# Reading side-chain swaps in a minibinder against a lipocalin-like protein

The target is a lipocalin-like domain-containing protein from Porphyromonadaceae.

Target sequence: MKLKHIFMLLGAVLLGLTACSKDTPNTPDLSKTLAGTEWECVIQGTEQEDGEKEVETLLLHFIDNTKFTVLGTHKTLKNGIVVNTEEPSASEGTYTYINKVATLTTQTIRNGKTETEVLTLTMDASNMKFTGTVTDEDESHTLTFVRKK

Starting minibinder: SVDAVRREIERGLRDARGWDRRLAVLRKAIRKVRDSFRRDGIDDEDLKRQLRDLFRRNIEAVVDSGREAGASSGFFMIVRLRLQFLLQSAERL

Co-folded model of the target and the binder:
């Protein structure tokens, strides 16, 4: 028991040496800042009549205290086998983070008009999950972003 | 062949409920056309352009109908990435 505990601590110390050239340790106070963190959401689509299912992965990266990017990947599975993979797509926007609530804003230009999208994510008590609820017509969907770094 | 693809899309969209299922119909149709072009060695740029336009218009119509039906703003943030995937896929026909 104690040997496993000590071994894990020694591993963490060794990894910290590479971080000293940039900033303080890469464990920010997530009650105050999201800068530099990355979060992953996996969205699984409904299985279609022919057995195909779409899986999207969103990698949310908070660049600094005001800007974020999302890298999206998409795969189509049929009977558990990947039959199509799309090239990744990227999006960006701005955000605020107050009292563990992140409000993400993006803008899209369609037909010469600027359209603004807003997503609200709430940090959980353990600081390991960001969740938000979105609505598609009459259906509600919960998005869960899990910390990657 | 454009009319055949258009009819398949129209049938699929009538049977699909919800924004995500409708975009899946379009994604499958784009993939079928792309696979057909590769399999048959099709290089007809006018045909490709007509199909790109068909897919672009239907993708935008699905997004617009979801916004009019009251989809949340946060849902459209996710839709925009899916829109980018679909448009890129259609442009590579």
């Amino acid at each position: 028991m104690k040997l496993k505990h000590i071994f894990m601590l020694l591993g963490a110390v060794l990894l910290g040496l590479t971080a000293c050239s940039k900033d303080t340790p890469n464990t920010p106070d997530l009650s105050k800042t999201l800068a530099g963190t990355e979060w992953e959401c996996v969205i699984q689509g409904t299985e279609q009549e022919d057995g195909e299912k779409e899986v999207e992965t969103l990698l949310l990266h908070f660049i600094d205290n005001t800007k974020f990017t999302v890298l999206g990947t998409h795969k189509t599975l049929k009977n558990g086998i990947v039959v199509n993979t799309e090239e990744p797509s990227a999006s960006e926007g701005t955000y605020t983070y107050i009292n563990k609530v992140a409000t993400l804003t993006t803008q899209t230009i369609r037909n010469g008009k600027t359209e603004t999208e807003v997503l609200t994510l709430t940090m959980d008590a353990s600081n390991m999950k960001f969740t938000g609820t979105v609505t598609d017509e009459d259906e509600s969907h919960t998005l869960t972003f899990v910390r990657k770094k | 062949s454009v009319d055949a693809v258009r009819r398949e899309i129209e049938r699929g969209l009538r049977d699909a409920r919800g924004w995500d299922r409708r975009l899946a119909v379009l994604r499958k149709a784009i993939r079928k056309v792309r696979d057909s072009f590769r399999r048959d060695g099709i290089d007809d740029e006018d045909l490709k352009r007509q199909l790109r336009d068909l897919f672009r218009r239907n993708i935008e119509a699905v997004v617009d109908s979801g916004r009019e039906a009251g989809a949340s703003s946060g849902f459209f943030m996710i839709v925009r990435l899916r829109l980018q995937f679909l448009l890129q896929s259609a442009e590579r026909l």

Every structure and outcome here is a computed view of the interface, not a laboratory measurement.

## 1. Leu83Arg/Phe85Ser

True or false: swapping Leu83Arg/Phe85Ser into the binder's helix 4 strengthens binding. True, predicted binding improves greatly over the start, and this design becomes the current lead.

Leu83 has no stable contact with the target, while Arg83 lies near the target's Arg110, a pairing of like charges. Phe85 rests against target Gly72, Thr73, His74, Pro88 and Ser89, whereas serine only grazes target Glu86, Glu87 and Ser89. Nearby, binder Leu81 gains a backbone hydrogen bond to target Ser89, and the binder's own Ser89 bonds to target Glu86.

Removing the ring may let the helix settle against this polar stretch, but neither swap is tested alone, so neither can take the credit.

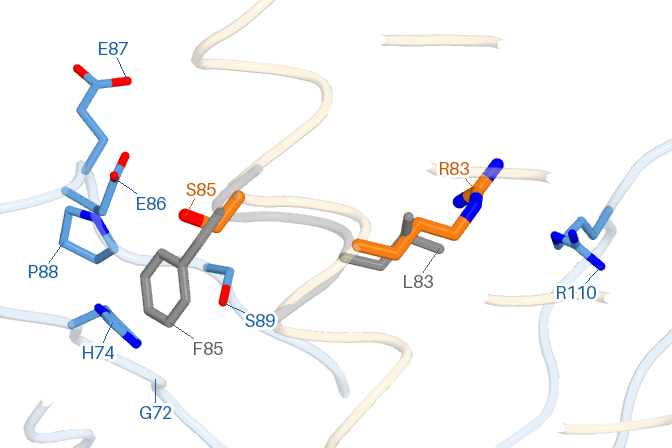
Leu83Arg/Phe85Ser, with old side chains in gray, new ones in orange and target residues, including His74, Glu86, Ser89 and Arg110, in blue. Here and below, any dashes link polar atoms that lie close in one sampled model; the discussion ignores those that don't recur across predictions.

## 2. Asp64Ile/Met77Asn

Is Asp64Ile/Met77Asn worth making in the binder? Probably not; binding is predicted to fall far below that of the current lead.

In helix 3, Asp64 forms a salt bridge with target Arg110 that isoleucine cannot make. In helix 4, Met77 spreads across the target's strands at Leu104, Thr106, Glu117, Val118 and Leu119. The shorter, polar asparagine hydrogen-bonds to target Ser91 and Thr106 but leaves the leucines and valine behind. Lost hydrophobic packing is a plausible cause, though the broken salt bridge may contribute.

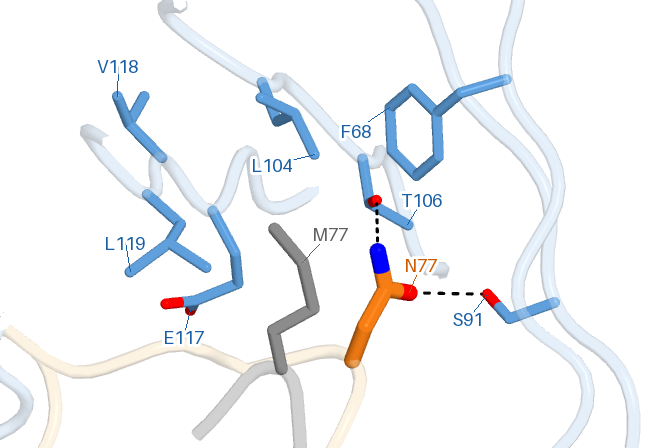
Met77Asn among target residues including Ser91, Leu104, Thr106, Val118 and Leu119.

## 3. Asp15Arg

Does Asp15Arg make a better binder, a worse one or an equivalent one? An equivalent one, by prediction, so the current lead stays.

Position 15 lies in helix 1, and neither side chain keeps in touch with the target. Some contacts shift elsewhere, but reversing a charge away from the interface appears to matter little.

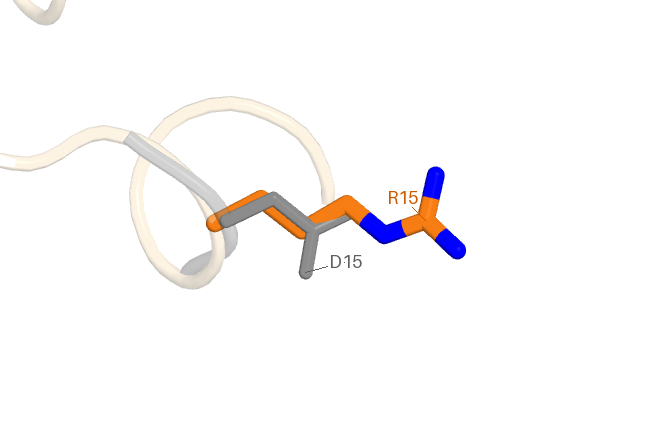
Asp15Arg, with no target residue close enough to be drawn.

## 4. Arg22Asn

Is the Arg22Asn design better than the current lead, worse or the same? Its predicted binding is about the same, and the swap is set aside.

Arg22, in helix 2, pairs with Glu137 in a target loop, and asparagine gives up that salt bridge. Charge pairs exposed to water often add little, which may apply here. A new bridge from binder Arg80 to target Glu115 could also compensate.

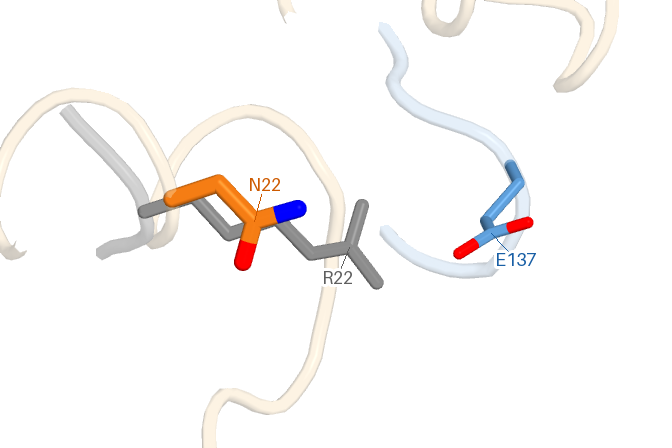
Arg22Asn beside target Glu137.

## 5. Arg67Lys/Ser72Tyr

Does the Arg67Lys/Ser72Tyr design hold the target more tightly? Seemingly not; its modelled grip loosens, and the current lead stands.

Arg67, in helix 3, bridges to target Glu115 and Glu117, while lysine keeps only Glu115. Ser72, in the loop before helix 4, hydrogen-bonds to the backbone of target Thr135. Tyrosine loses that bonding and merely brushes the threonine, and binder Ser73 lets go of the backbone of target Val118. A bulky ring may unseat this close-fitting loop, although the effects of the swaps cannot be separated.

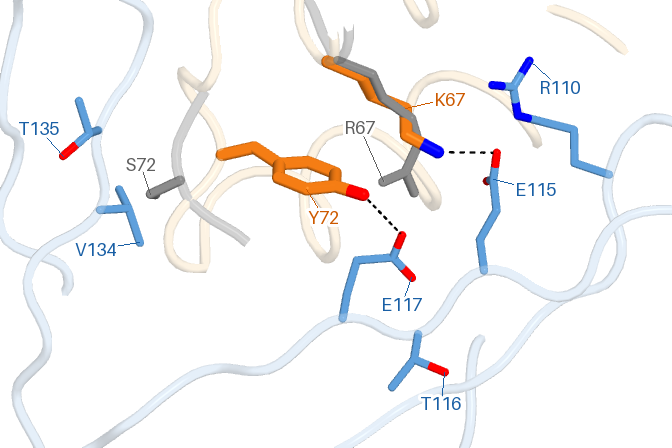
Arg67Lys/Ser72Tyr with target residues including Glu115, Glu117 and Thr135.

## 6. Arg27Thr

Would Arg27Thr give the target a stronger partner than the current lead? No, an equivalent one is predicted, and the swap is not kept.

From helix 2, Arg27 forms salt bridges with target Glu54 and Glu86 and a hydrogen bond with target His74. Threonine hardly reaches them. However, binder Arg82 takes up the histidine and binder Ala24 settles against target Glu54, so neighbours may be covering the loss.

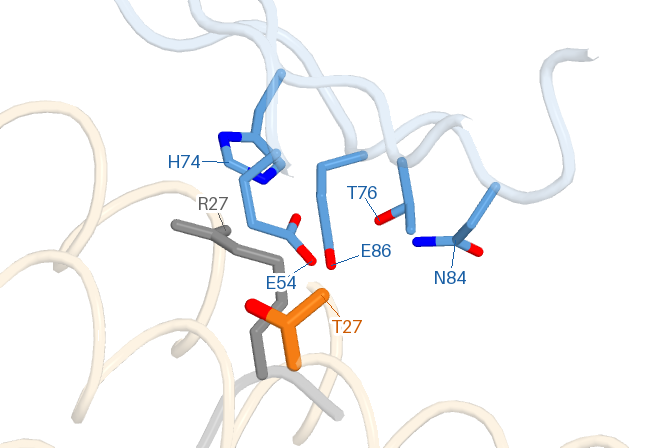
Arg27Thr with target Glu54, His74, Thr76, Asn84 and Glu86.

## 7. Asp64Thr

True or false: Asp64Thr strengthens binding. False; predicted binding is essentially unchanged, and Asp64 stays.

The salt bridge to target Arg110 becomes a hydrogen bond, so a negative charge seems unnecessary here. This points toward Met77Asn as the larger problem in design 2, without proving it, since threonine keeps a polar contact that isoleucine cannot offer.

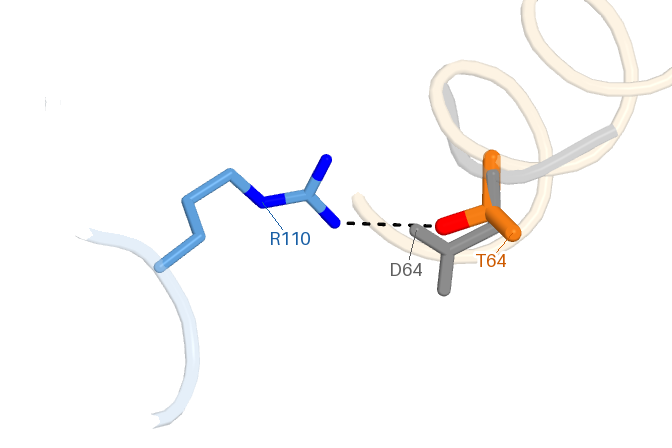
Asp64Thr beside target Arg110.

## 8. Arg31Met/Arg82Ala

What about Arg31Met/Arg82Ala: is it worth it? Probably not; binding is expected to fall, so both arginines remain.

In helix 2, Met31 still lies against target Asn84 but lacks the arginine's salt bridge to target Glu52. In helix 4, Ala82 loses both the packing and the salt bridge with target Glu56. Binder Lys28 also drops its hydrogen bond to target Gln48. Taking both positive charges away from this acidic face probably explains the decline, but their shares are unknown.

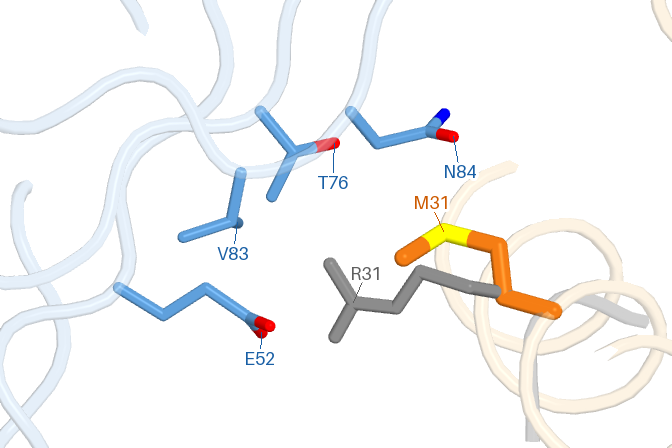
Arg31Met with target Glu52, Thr76, Val83 and Asn84.

## 9. Arg21Tyr/Phe75Val

How does Arg21Tyr/Phe75Val rate: better, worse or equivalent? It is computed to be equivalent, and neither swap is carried forward.

Position 21, in helix 2, trades a salt bridge with target Glu139 for packing against target Gln48. In helix 4, Val75 keeps the phenylalanine's contacts with target Val134 and Asp136 but misses Thr135. A smaller hydrophobic group seems sufficient there, unless the swaps offset each other.

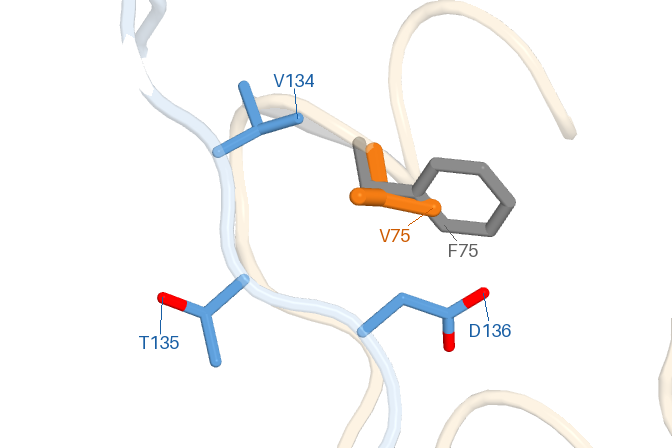
Phe75Val with target Val134, Thr135 and Asp136.

## 10. Arg17His/Leu81Met

Can you tell whether Arg17His/Leu81Met binds better than the current lead, worse or the same? About the same in the prediction, so the lead is unchanged.

Arg17, in a binder loop, only skims target Glu137 and Asp138, while histidine hydrogen-bonds to the latter. In helix 4, Met81 covers target Val70, Ser89, Ala90 and Ser91 as leucine does. It adds target Leu71 but loses the backbone hydrogen bond to target Ser89. Either hydrophobic side chain appears to suit this patch.

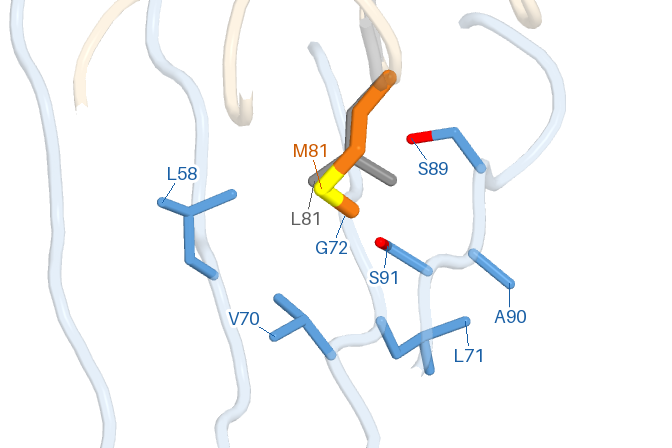
Leu81Met with target residues including Val70, Leu71, Ser89, Ala90 and Ser91.

## 11. Asp15Arg/Arg80Gln

Does the Asp15Arg/Arg80Gln design hold on more tightly? Seemingly yes; predicted binding improves, and both swaps pass into the current lead.

Position 15 still makes no lasting contact, and Asp15Arg alone changes little in design 3, so the gain most likely comes from Arg80Gln in helix 4. Both arginine and glutamine lie against target Thr108, but the hydrogen bond moves from target Thr106 to Glu115. Binder Glu60 also comes to rest against target Arg110. A shorter, neutral side chain may ease the crowding of positive charge around that target arginine, which already has binder Arg67 and Arg83 nearby.

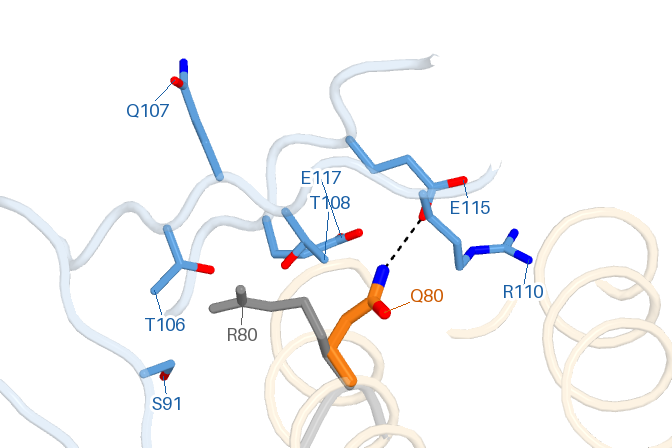
Arg80Gln with target residues including Thr106, Thr108, Arg110 and Glu115.

## 12. Phe76Leu/Met77Ile

Could Phe76Leu/Met77Ile give the target a stronger partner? No, the modelled partner is equivalent to the current lead, which stays.

Both positions are in helix 4. Leu76 leans on target Glu117 as phenylalanine does. Ile77 retains target Thr106, Glu117 and Leu119 while losing Leu104 and Val118. Set beside the asparagine of design 2, this suggests that hydrophobic character at position 77 matters more than methionine's full reach.

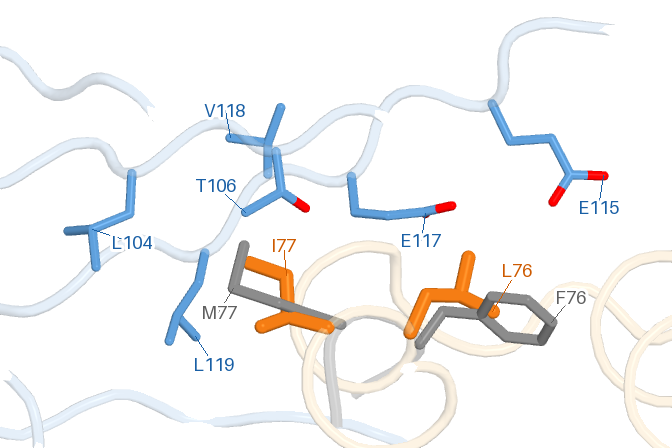
Phe76Leu/Met77Ile with target residues including Leu104, Thr106, Glu117 and Leu119.

## 13. Ser72Thr/Phe76Leu

True or false: Ser72Thr/Phe76Leu strengthens binding. False; computed binding is essentially unchanged, and neither swap is adopted.

Threonine preserves serine's packing and hydrogen bonds with target Thr135, and Leu76 again meets target Glu117. Compared with the tyrosine of design 5, a small hydroxyl-bearing residue seems to let the loop stay close to the target's backbone.

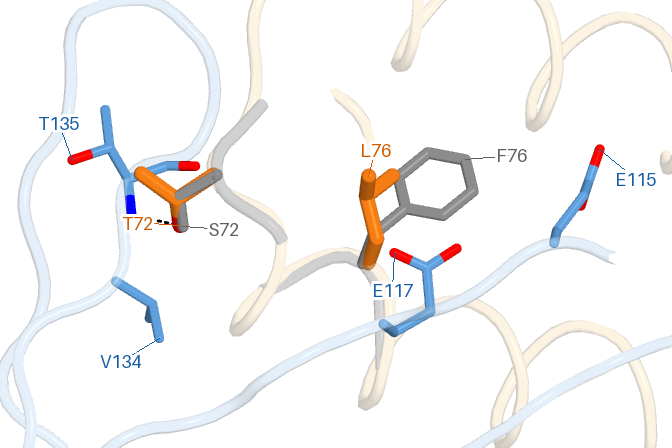
Ser72Thr/Phe76Leu with target Glu115, Glu117, Val134 and Thr135.

## 14. Phe76Leu

Is Phe76Leu worth making on its own? Not for binding; no change is expected, and Phe76 stays.

Either side chain sits against target Glu117, so the aromatic ring looks dispensable. This also makes it less likely that Phe76Leu masks an effect of Met77Ile or Ser72Thr in designs 12 and 13.

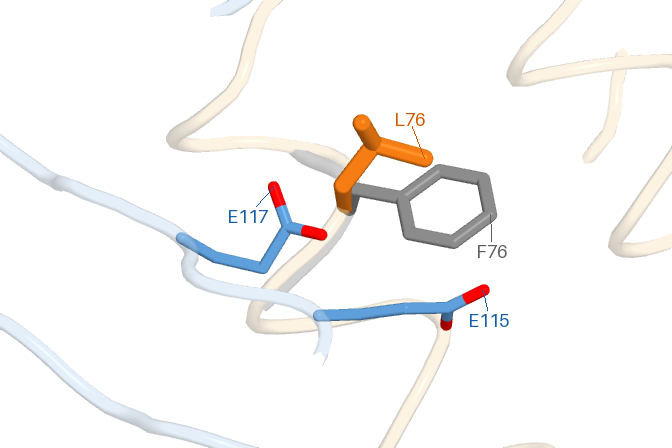
Phe76Leu beside target Glu115 and Glu117.

## 15. Trp19Ala

Weigh up Trp19Ala: better binder, worse binder or equivalent? A better binder is predicted, and this design becomes the current lead.

Trp19, in helix 2, presses against target Asp136 and makes a backbone hydrogen bond to it. Alanine keeps the bond without the packing. Meanwhile binder Asp20 regains a backbone hydrogen bond to the same aspartate, and target Glu137 picks up a salt bridge from binder Arg17 and packing from binder Ala69. Removing the large ring may let this acidic part of the target fit more closely.

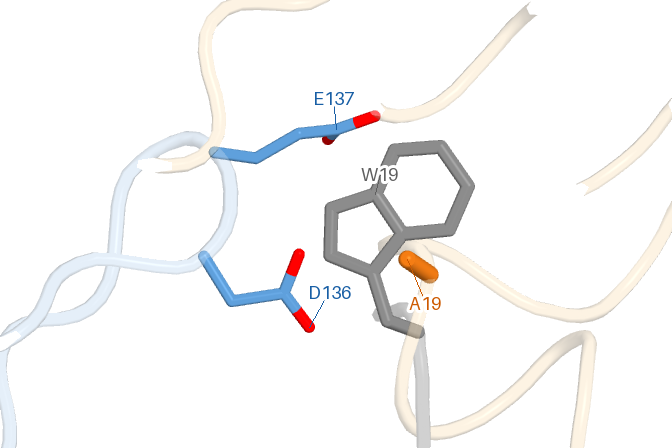
Trp19Ala beside target Asp136 and Glu137.

## 16. Val63Ser

Is Val63Ser better than the current lead, worse or the same? Worse, in predicted binding, so valine is retained.

Val63, in helix 3, sits against target Arg110, whereas serine makes no persistent contact. Target Glu115 also loses its packing with binder Arg67 and its hydrogen bond from binder Gln80. Arginine has a nonpolar stem as well as a charged tip, and valine may support that stem and steady the surrounding contacts.

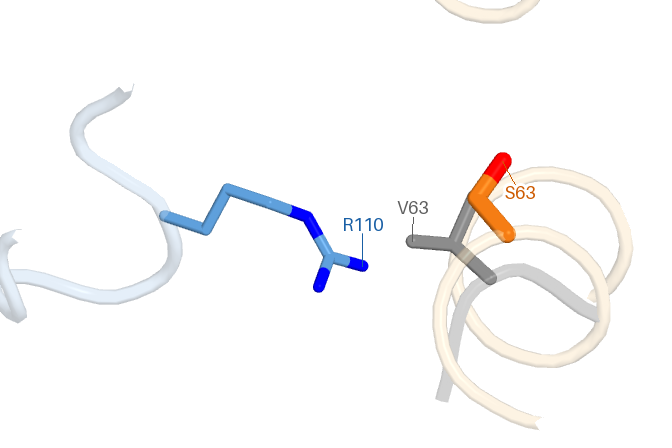
Val63Ser beside target Arg110.

## 17. Ala24Tyr

Does Ala24Tyr tighten the binder's hold? Seemingly not; its modelled grip stays similar, and the swap is left out.

Ala24, in helix 2, scarcely meets target Glu54. Tyrosine lies against target Gln48 and Glu54 and hydrogen-bonds to target Glu52. Yet binder Lys28 loses its links to target Gln48 and Glu52, and binder Arg27 its packing with target Glu54. The ring appears to take over its neighbours' partners for no net gain.

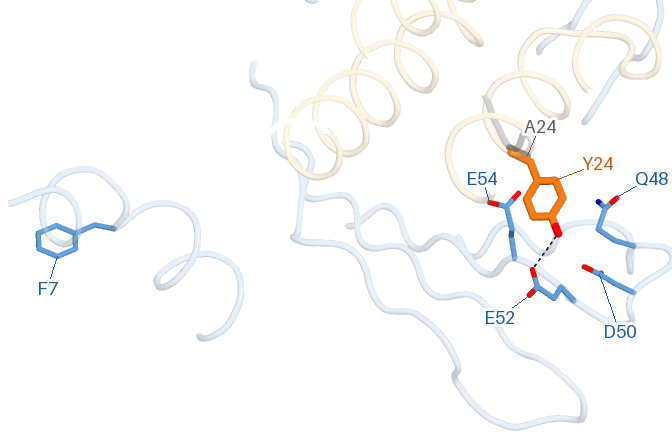
Ala24Tyr with target residues including Gln48, Glu52 and Glu54.

## 18. Ser85Lys

Would Ser85Lys give the target a stronger partner than the current lead? No, an equivalent one is predicted, so serine stays.

In the current lead, Ser85 hydrogen-bonds to target Glu86 and the backbone of target Glu87. Lysine instead forms a salt bridge with target Glu56 and runs along target His74, Glu86, Pro88 and Ser89. Since a long side chain is tolerated, small size alone is unlikely to explain design 1. If position 85 contributes there, polarity or the absence of a rigid ring is a better guess.

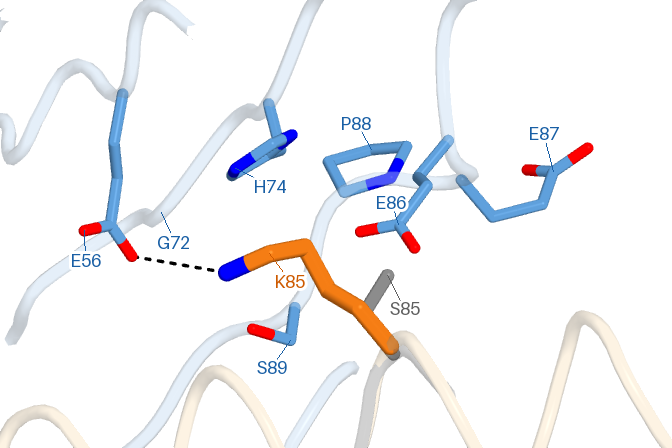
Ser85Lys with target residues including Glu56, His74, Glu86, Glu87 and Pro88.

## What the target asks of a binder

The best design overall is design 15, which carries Asp15Arg/Trp19Ala/Arg80Gln/Leu83Arg/Phe85Ser. It is predicted to bind far better than the start, and its interface is modelled with confidence.

Its sequence: SVDAVRREIERGLRRARGADRRLAVLRKAIRKVRDSFRRDGIDDEDLKRQLRDLFRRNIEAVVDSGREAGASSGFFMIVQLRRQSLLQSAERL

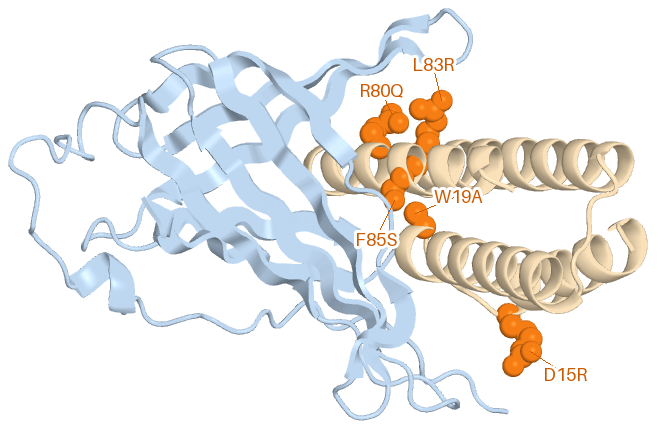
The whole final complex, with the target in pale blue, the binder in pale orange and side chains that differ from the start as orange spheres.

The predictions favor a hydrophobic face on helix 4, with binder Phe75, Met77, Ile78 and Leu81 lying across the target's strands. Exact shape seems negotiable, since valine at 75, isoleucine at 77 and methionine at 81 all appear in equivalent designs. Just before that face, they favor serine or threonine at 72, where the binder bonds to the backbone of target Thr135.

Around this core, the favored binder has neutral, polar glutamine at 80, small alanine at 19 and nonpolar valine at 63 against target Arg110. Arg83 and Ser85 are favored as a pair, with lysine an equal alternative at 85. Positive side chains, including Arg31 and Arg82, face the target's acidic Glu52 and Glu56, although the salt bridges from binder positions 22, 27 and 64 can each be spared.

The predictions argue against serine at 63 and against removing Arg31 and Arg82 together. Less directly, because each comes with another swap, they also warn against a polar side chain at 77 and a bulky ring at 72.